Fitting a minibinder to bacterial SsrA-binding protein

This site poses a problem of mixed chemistry. Aromatic and aliphatic side chains that favor burial lie beside charged groups and exposed backbone that need water or a polar partner. A binder has to cover the first kind while satisfying the second. The target is bacterial SsrA-binding protein, and the binder is a helical protein of 63 residues. All structures and binding effects described here are computed estimates, and none has been tested by experiment.

Target sequence: MTGHDNSSEITTNRKAFYNYEILETHEAGIVLTGTEIKSLRQTGASLQEAFVKVLRGSIWLIGSYIAPYSHGNIYNHEERRERKLLMHKMEIEKLLSLQQEKGVAIIPLALYFKKGKVKVRLGVGRGKKMHDKREAIKTRDEKRRMEEAKKWGR

Starting binder: MSELIKIMLNLIRGFKSDKKISEDEAKKFFKNFIRAYEKDFDVSKEEYKEMEKIFIEEFKKLQ

Backbone model:
């Protein structure tokens, strides 16, 4: 009975279950456009290399892919746009604190339908390869450092 | 229960690795999976052992 509401699994971040030791989990809602919801019912999504960040009192799913909806025409969504997650304030505060611990990341584990709504299963994990850093800052800092290195390596 | 097993099998069959995965690593993988779903599914100790056995067997077939 209870598993049937979750039988509509949309996608699973398979490598996350291998790459991280999952310490705890949370469920979040997600703010989606109409074309994103329709695409999730028809086409699909990927959480590969996506991550979650608590920023300025909000919590965001970053790098998730949602395929374009085939009938969305000019009103389709941007495939990898940042997506706001919905959770209780106390959970967000807990995740903010955990996010600051060295070697701890917040990873999306799955997208699924539950009672007609799209939910994200979040894991708080300690990673083998990514527990050290700076991963959210890394994307910008690494790009800046690479650009600077190119300038100096002329 | 059968729905959770379907989710589990989808996870295994979609997993790709360049490296051989030891039985101990596979058990940790399974533990992580159960931890992620245990709030949505009642999993008894007996069911855990049965699912772990299935998980390990299926994982070995795909390597």
């Amino acid at each position: 009975m209870t598993g049937h509401d979750n039988s509509s699994e949309i996608t699973t971040n398979r490598k996350a279950f291998y790459n991280y030791e999952i310490l705890e989990t949370h469920e979040a809602g997600i703010v989606l456009t109409g074309t994103e919801i329709k695409s999730l019912r028809q086409t699909g999504a990927s959480l590969q290399e996506a991550f979650v960040k608590v920023l300025r009192g909000s919590i965001w799913l970053i790098g998730s892919y949602i395929a374009p909806y085939s009938h969305g025409n000019i009103y389709n969504h941007e495939e990898r746009r940042e997506r706001k997650l919905l959770m209780h304030k106390m959970e967000i505060e807990k995740l903010l604190s955990l996010q600051q611990e060295k070697g701890v990341a917040i990873i999306p584990l799955a997208l699924y339908f539950k009672k007609g709504k799209v939910k994200v299963r979040l894991g708080v994990g300690r990673g083998k390869k990514m527990h050290d850093k700076r991963e959210a800052i890394k994307t910008r800092d690494e790009k800046r450092r690479m650009e600077e290195a190119k300038k100096w390596g002329r | 229960m059968s729905e959770l097993i379907k989710i589990m099998l989808n996870l295994i069959r979609g997993f790709k690795s360049d490296k051989k995965i030891s039985e101990d690593e596979a058990k940790k993988f399974f533990k992580n999976f159960i931890r992620a779903y245990e709030k949505d599914f009642d999993v008894s100790k007996e069911e855990y052992k049965e699912m772990e056995k299935i998980f390990i067997e299926e994982f070995k077939k795909l390597q």

In the starting model, the binder's first helix lays L11 and F15 against a target helix bearing R14, F17 and Y18. Its second helix adds F29 and A36 on target F17, hydrogen bonds from N32 to the target backbone, and polar links from Y37 and D40 to target R121. Each candidate is built from the current lead, initially this design, and compared with it.

Should the K19V candidate be expected to bind worse than the current lead?

Prediction: No, about the same. Binder K19 sits in a loop with no steady target contact, and valine makes none either, although the pose shifts. With no contact to lose or gain, the side chain seems to matter little in this setting. The lead is unchanged.

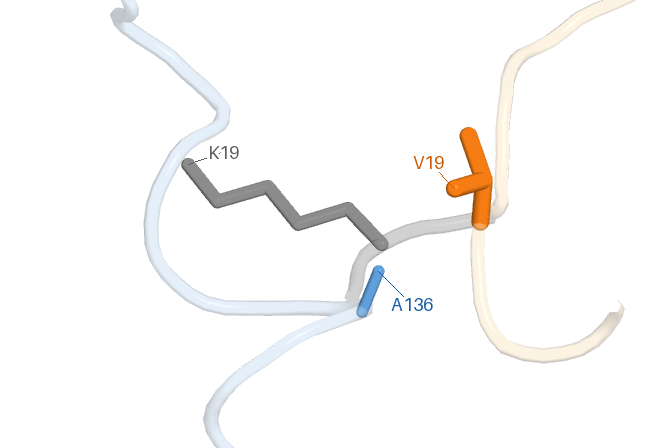
K19V near target A136, with the old binder laid onto the new pose; in close-ups the old side chain is gray, the new one orange and target residues blue. Only one of the repeated predictions is pictured each time, with dashes for its possible hydrogen bonds; only those that persist from model to model count as bonds in the text.

True or false: with L11I, the binder's modeled affinity falls below that of the current lead.

Prediction: False; it binds better. Leucine in the first helix packs against target R14 and F17. Isoleucine keeps both and adds T12, while binder N10 gains a further hydrogen bond to R14. Branching closer to the backbone may suit this patch in this pose. L11I is carried forward.

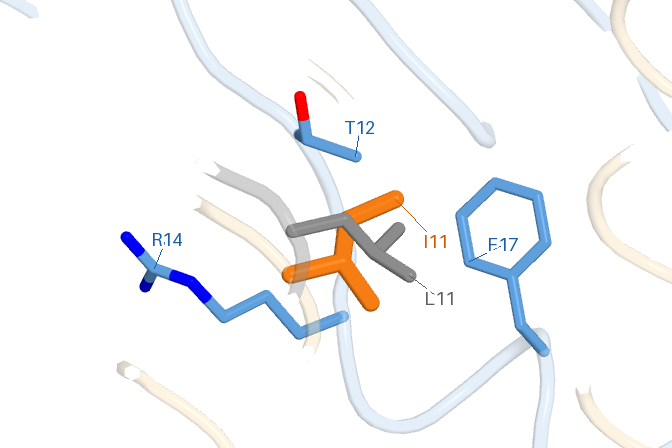
L11I with target T12, R14 and F17.

Does E3H+I7R+D40N leave the predicted affinity intact?

Prediction: No, it drops sharply, and the binder can no longer be placed reliably. In the lead, binder E3 has no steady contact, I7 rests on target E9, and D40 in the second helix forms a salt bridge with target R121 while lying near the like-charged E27. Asparagine gives up that charge pairing, but three simultaneous mutations leave the cause open. The lead stays.

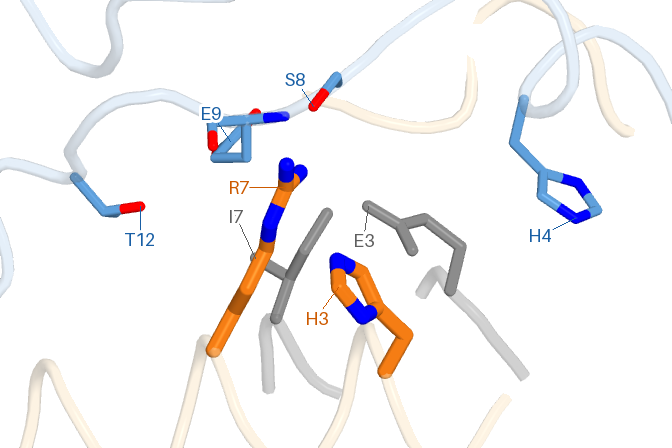
I7R and E3H laid onto the earlier pose, near target H4, S8, E9 and T12.

Is L4P likely to bind less well than the current lead?

Prediction: Yes, far less well, with no dependable pose. Binder L4 has no steady target contact, so the damage is probably structural. Proline lacks the amide hydrogen used in helical hydrogen bonds and could distort the start of the first helix. The mutation is dropped.

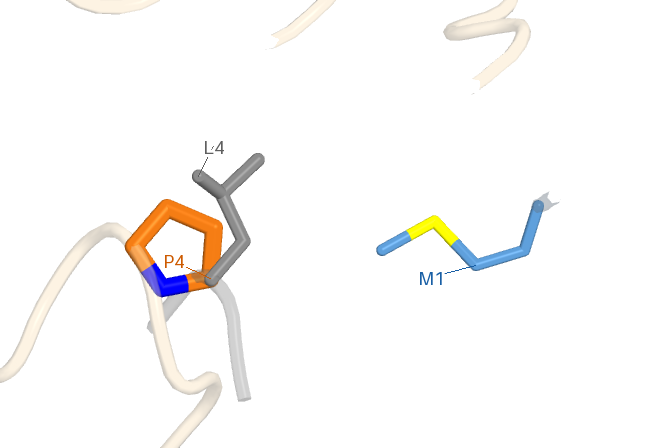
L4P laid onto the earlier pose, near target M1.

True or false: F29V+N32K+D40Y weakens computed binding.

Prediction: True, and severely; the model settles on no convincing complex. All three sites are on the second helix. In the lead, F29 packs against target F17 and Y18, N32 hydrogen bonds to the backbone of F17, Y20 and I22, and D40 pairs with R121. The candidate removes a ring, an amide and a negative charge together, so none can be blamed alone. It is set aside.

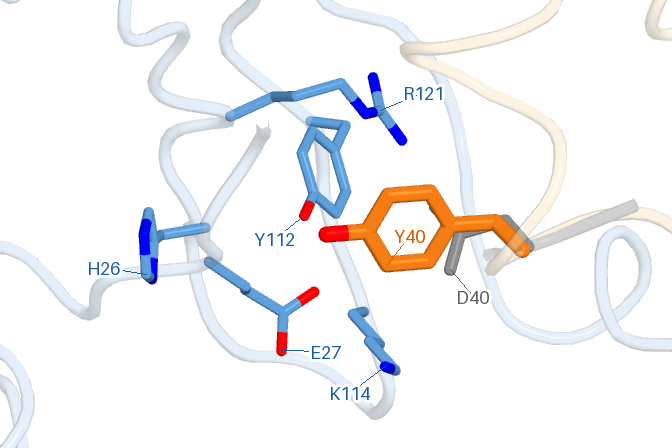
D40Y laid onto the earlier pose, near target E27, Y112 and R121.

Does modeled affinity survive E3H on its own?

Prediction: No, it falls steeply, and the pose becomes uncertain. Binder E3, near the start of the first helix, has no steady target contact, so the contacts do not explain this. Histidine here could have been enough to sink the earlier E3H+I7R+D40N candidate, which therefore says little about its other mutations. The lead keeps E3.

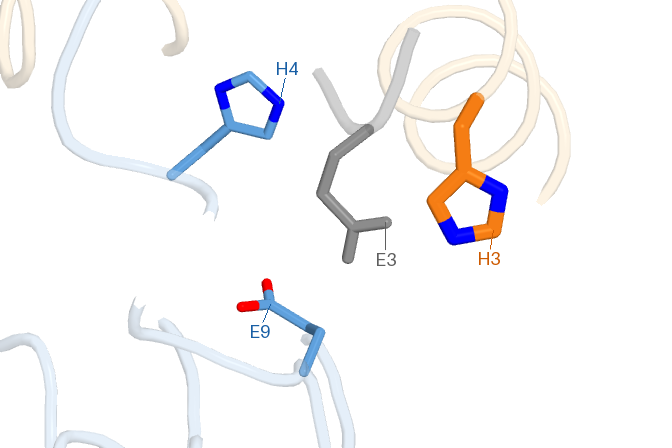
E3H laid onto the earlier pose, near target H4 and E9.

Should F41Q be expected to bind worse than the current lead?

Prediction: Yes, much worse, with no reliable placement on the target. Binder F41, in the second helix, makes no steady target contact. Its ring may help pack the binder's own helices, a job that polar glutamine would do poorly. F41 is retained.

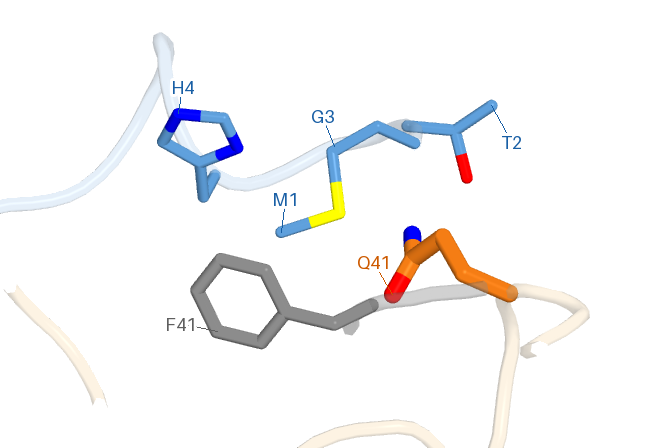
F41Q laid onto the earlier pose, near target M1, T2, G3 and H4.

True or false: R35V costs the binder some of its predicted affinity.

Prediction: False; binding improves. Arginine in the second helix hydrogen bonds to the backbone of target I22 and packs against I22 and L23. Valine keeps only the packing on I22. A compact hydrophobic group may cover that isoleucine at less cost than a long, flexible, charged one, even with fewer contacts. R35V joins the lead.

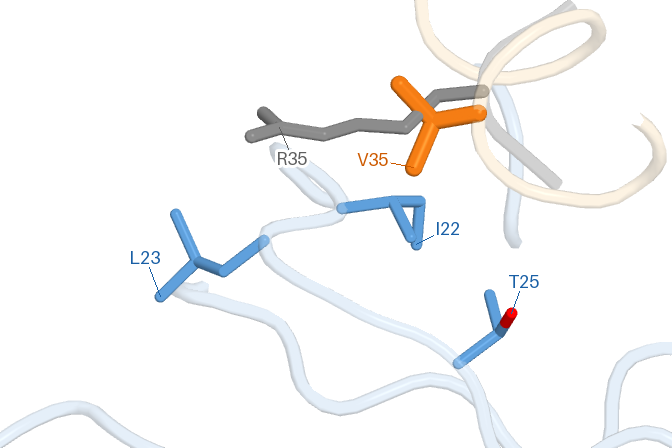
R35V with target I22, L23 and T25.

Does A36H preserve the computed affinity?

Prediction: No, the loss is large, and no trustworthy pose emerges. Binder A36, next along the second helix, packs against target F17 while its backbone hydrogen bonds to R121. So close an approach probably leaves room for a methyl group but not an imidazole ring. Alanine stays.

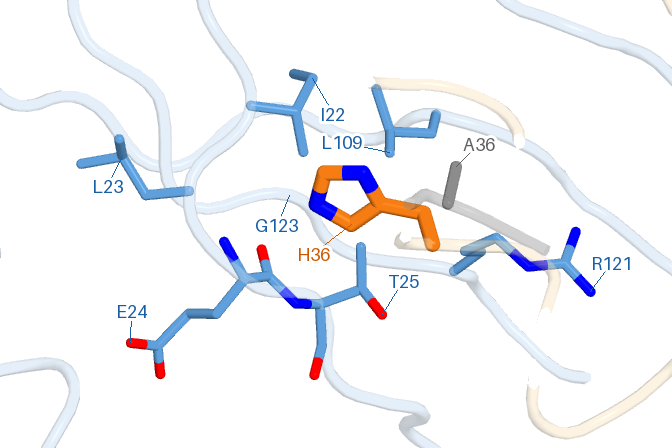
A36H laid onto the earlier pose, near target I22, L109 and R121.

Is I21M expected to bind worse than the current lead?

Prediction: Yes, worse. From the binder's loop, I21 packs against target Y18, whereas methionine finds no steady contact. Binder F15 picks up target R14 and K19 picks up Y18, but N10 loses its hydrogen bonds to R14. The stiffer, branched isoleucine may hold the loop better against the ring. I21M is not kept.

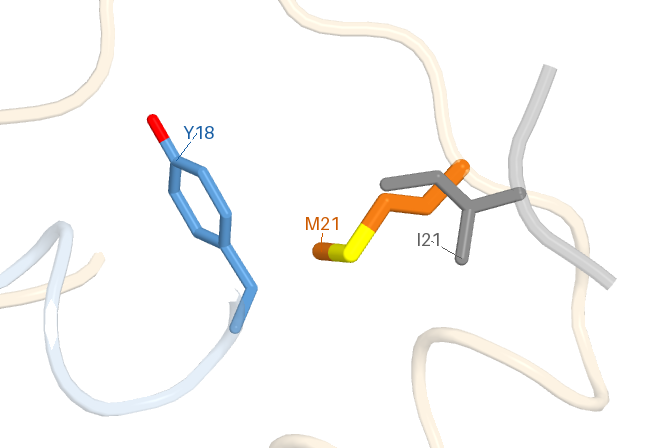
I21M with target Y18.

True or false: with E3K, the modeled binder no longer matches the current lead in affinity.

Prediction: It does not fall short, so false; it binds better. Binder E3 only grazes target S7 and S8 in this lead, while lysine hydrogen bonds to the backbone of S7. The pose shifts: target R14 trades its hydrogen bonds with binder N10 for ones with G14 and S17 and gains packing from F15, while I11 leaves target F17. The benefit may come from this reseating as much as from the new bond, which histidine's shorter side chain might not reach. E3K is carried forward.

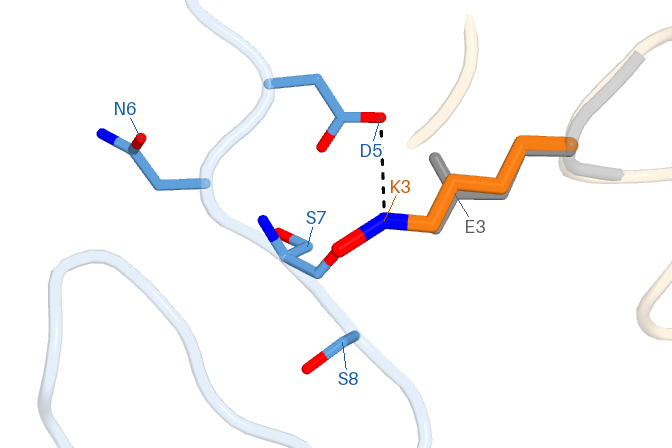
E3K with target D5, N6, S7 and S8.

Does F15Y leave the predicted affinity intact?

Prediction: No, it drops. Phenylalanine in the first helix packs against target R14 and Y18, but tyrosine keeps only Y18. As the pose shifts, binder S17 loses its hydrogen bond to R14 and D18 loses its salt bridge there. New packing of I11 on target F17 and F29 on Y18 does not compensate. The added hydroxyl seems to unsettle the group around R14, and F15 remains.

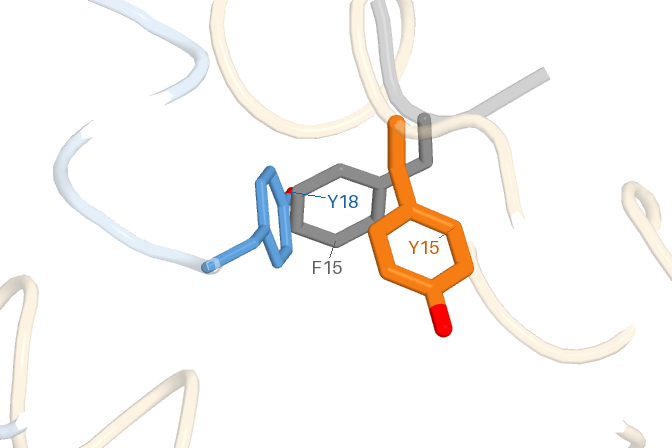
F15Y with target Y18, the old binder laid onto the new pose.

Should I11L+D18E+K19V be expected to bind worse than the current lead?

Prediction: Yes, far worse. Leucine at binder position 11 keeps target T12 and R14 and adds F17. However, D18, at the end of the first helix, had engaged target R14, K15 and Y18, and glutamate holds none of them. Valine barely reaches Y18, where K19 had packed, and binder G14 and S17 lose their hydrogen bonds to R14. The losses cluster around the helix end, though no single mutation is isolated. The lead stands.

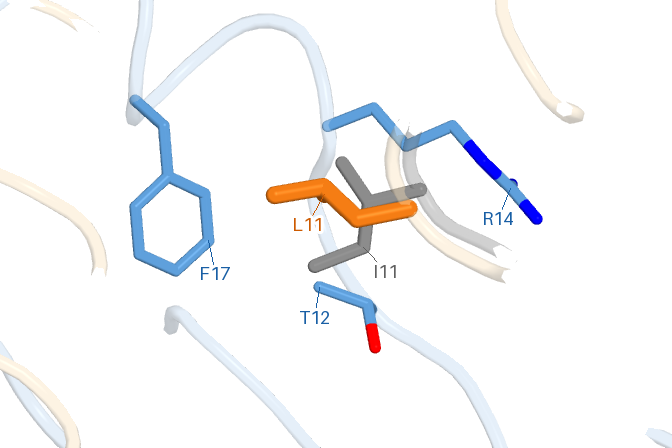
I11L with target T12, R14 and F17.

True or false: F29D lowers the computed affinity.

Prediction: True, by a wide margin, and the binder's position becomes uncertain. In this lead, binder F29 packs against target F17. Aspartate replaces the ring with a small charged group, which would probably pay heavily for losing its water against an aromatic face. F29 is retained.

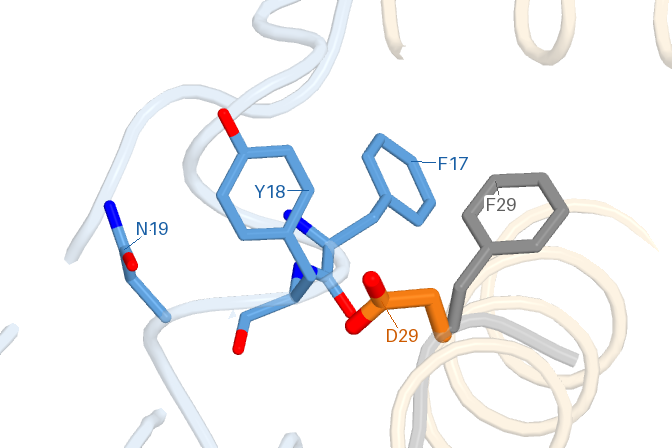
F29D laid onto the earlier pose, near target F17, Y18 and N19.

Does modeled affinity hold up under I7L+I11L+S17E?

Prediction: It actually increases. Within the first helix, L7 packs against target E9 as isoleucine did, and L11 keeps T12 but lets go of R14. Binder E17 turns serine's hydrogen bond with R14 into a salt bridge. Elsewhere, binder K27 meets target W152, F29 adds Y18, and E52 pairs with K151, while K3 loses its bond to S7 and D18 stops packing on R14. The extra acid beside R14 is a plausible contributor, but the credit belongs to the set. All three mutations enter the lead.

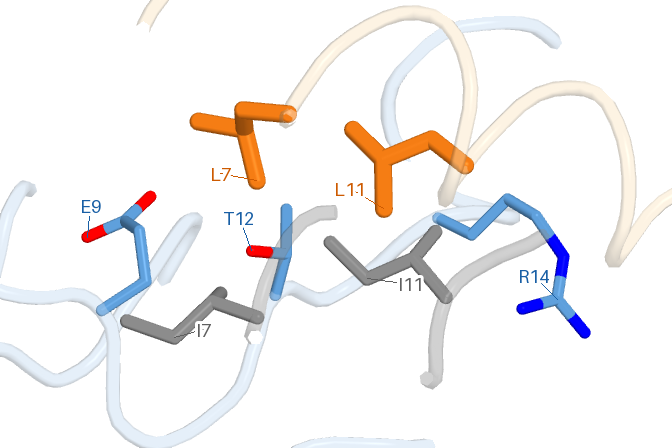
I11L and I7L with target E9, T12 and R14.

Is K19V+I21M+F29L likely to bind less well than the current lead?

Prediction: Yes, much less well. Both new loop residues still touch target Y18. Binder F29 had packed against target F17 and Y18 and shared a backbone hydrogen bond with F17; leucine keeps only the F17 packing. The pose shifts, and binder D18 loses its K15 contact and its hydrogen bond to Y18. The fit around Y18 appears to loosen, with the blame undivided among the three. The candidate is discarded.

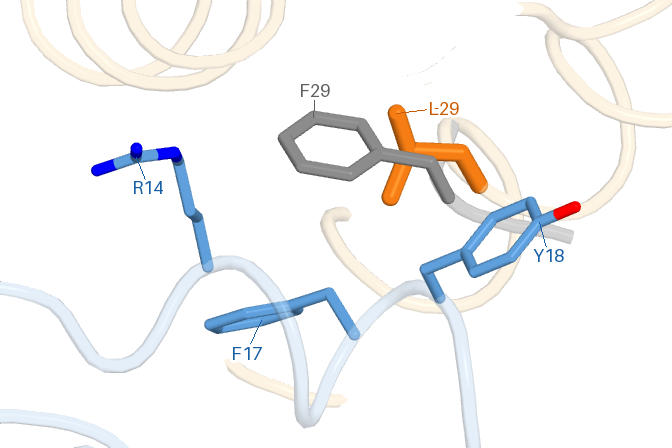
F29L with target R14, F17 and Y18.

True or false: D18E reduces predicted binding.

Prediction: True, and greatly. Glutamate keeps aspartate's salt bridge to target R14, its K15 contact and its hydrogen bond to Y18, losing only the packing on Y18. Farther away, binder K27 and F55 lose target W152, and E52 loses K151. One extra methylene may displace the binder enough to open this distant patch. D18 stays.

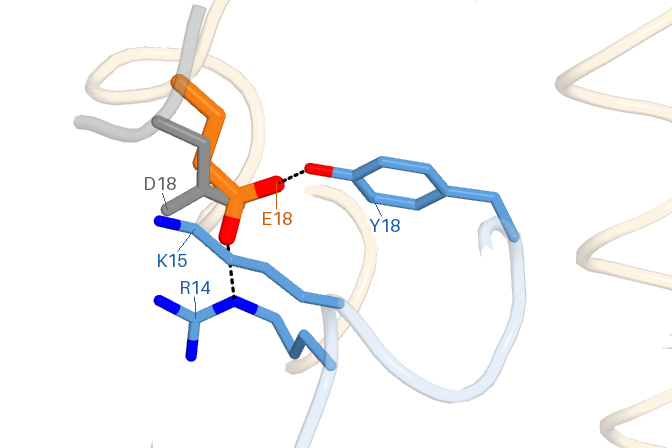
D18E with target R14, K15 and Y18.

Does K19V, applied to the present lead, leave computed affinity intact?

Prediction: No, it drops sharply. Binder K19 now packs against target Y18. Valine does too, but the pose shifts: binder D18 loses its salt bridge with R14 and its K15 contact, and the backbone hydrogen bond to R14 passes from G14 to N10 and L11. The same mutation was neutral when the loop residue had no steady contact, so its cost apparently depends on how the binder is seated. K19 is retained.

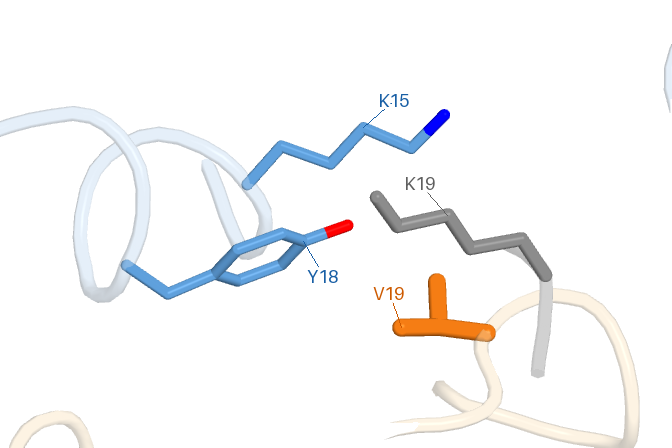
K19V with target K15 and Y18, the old binder laid onto the new pose.

The best design overall is the lead produced by I7L+I11L+S17E. It differs from the start by E3K+I7L+S17E+R35V, position 11 having returned to leucine. It is predicted to bind far better than the starting design, with a confidently modeled interface.

Final binder: MSKLIKLMLNLIRGFKEDKKISEDEAKKFFKNFIVAYEKDFDVSKEEYKEMEKIFIEEFKKLQ

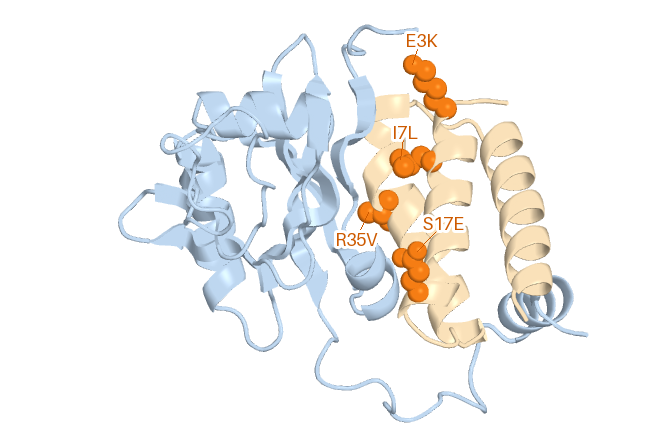
The whole final complex, with the target pale blue, the binder pale orange and side chains that differ from the start as orange spheres.

The predictions favor a binder that surrounds target F17 and Y18 with hydrophobic groups: phenylalanine at binder positions 15 and 29, isoleucine at 21, and a small alanine at 36. Beside target R14 they favor acids, specifically the short aspartate at 18 and, as part of a combined change, glutamate at 17. Valine at 35 suits target I22, and leucine or isoleucine at 7 and 11 covers E9 and T12. Lysine is preferred at 3 and, in the final pose, at 19.

The modeled interface also uses binder N32 on the target backbone, Y37 and D40 on R121, and third-helix E52, F55, I56 and F59 on K151 and W152, although none of these is tested alone. The predictions argue against charge at 29, bulk at 36, a hydroxyl at 15, methionine at 21, a longer acid at 18, and histidine at 3. They also disfavor proline at 4 and glutamine at 41, where the original residues probably support the binder's own fold.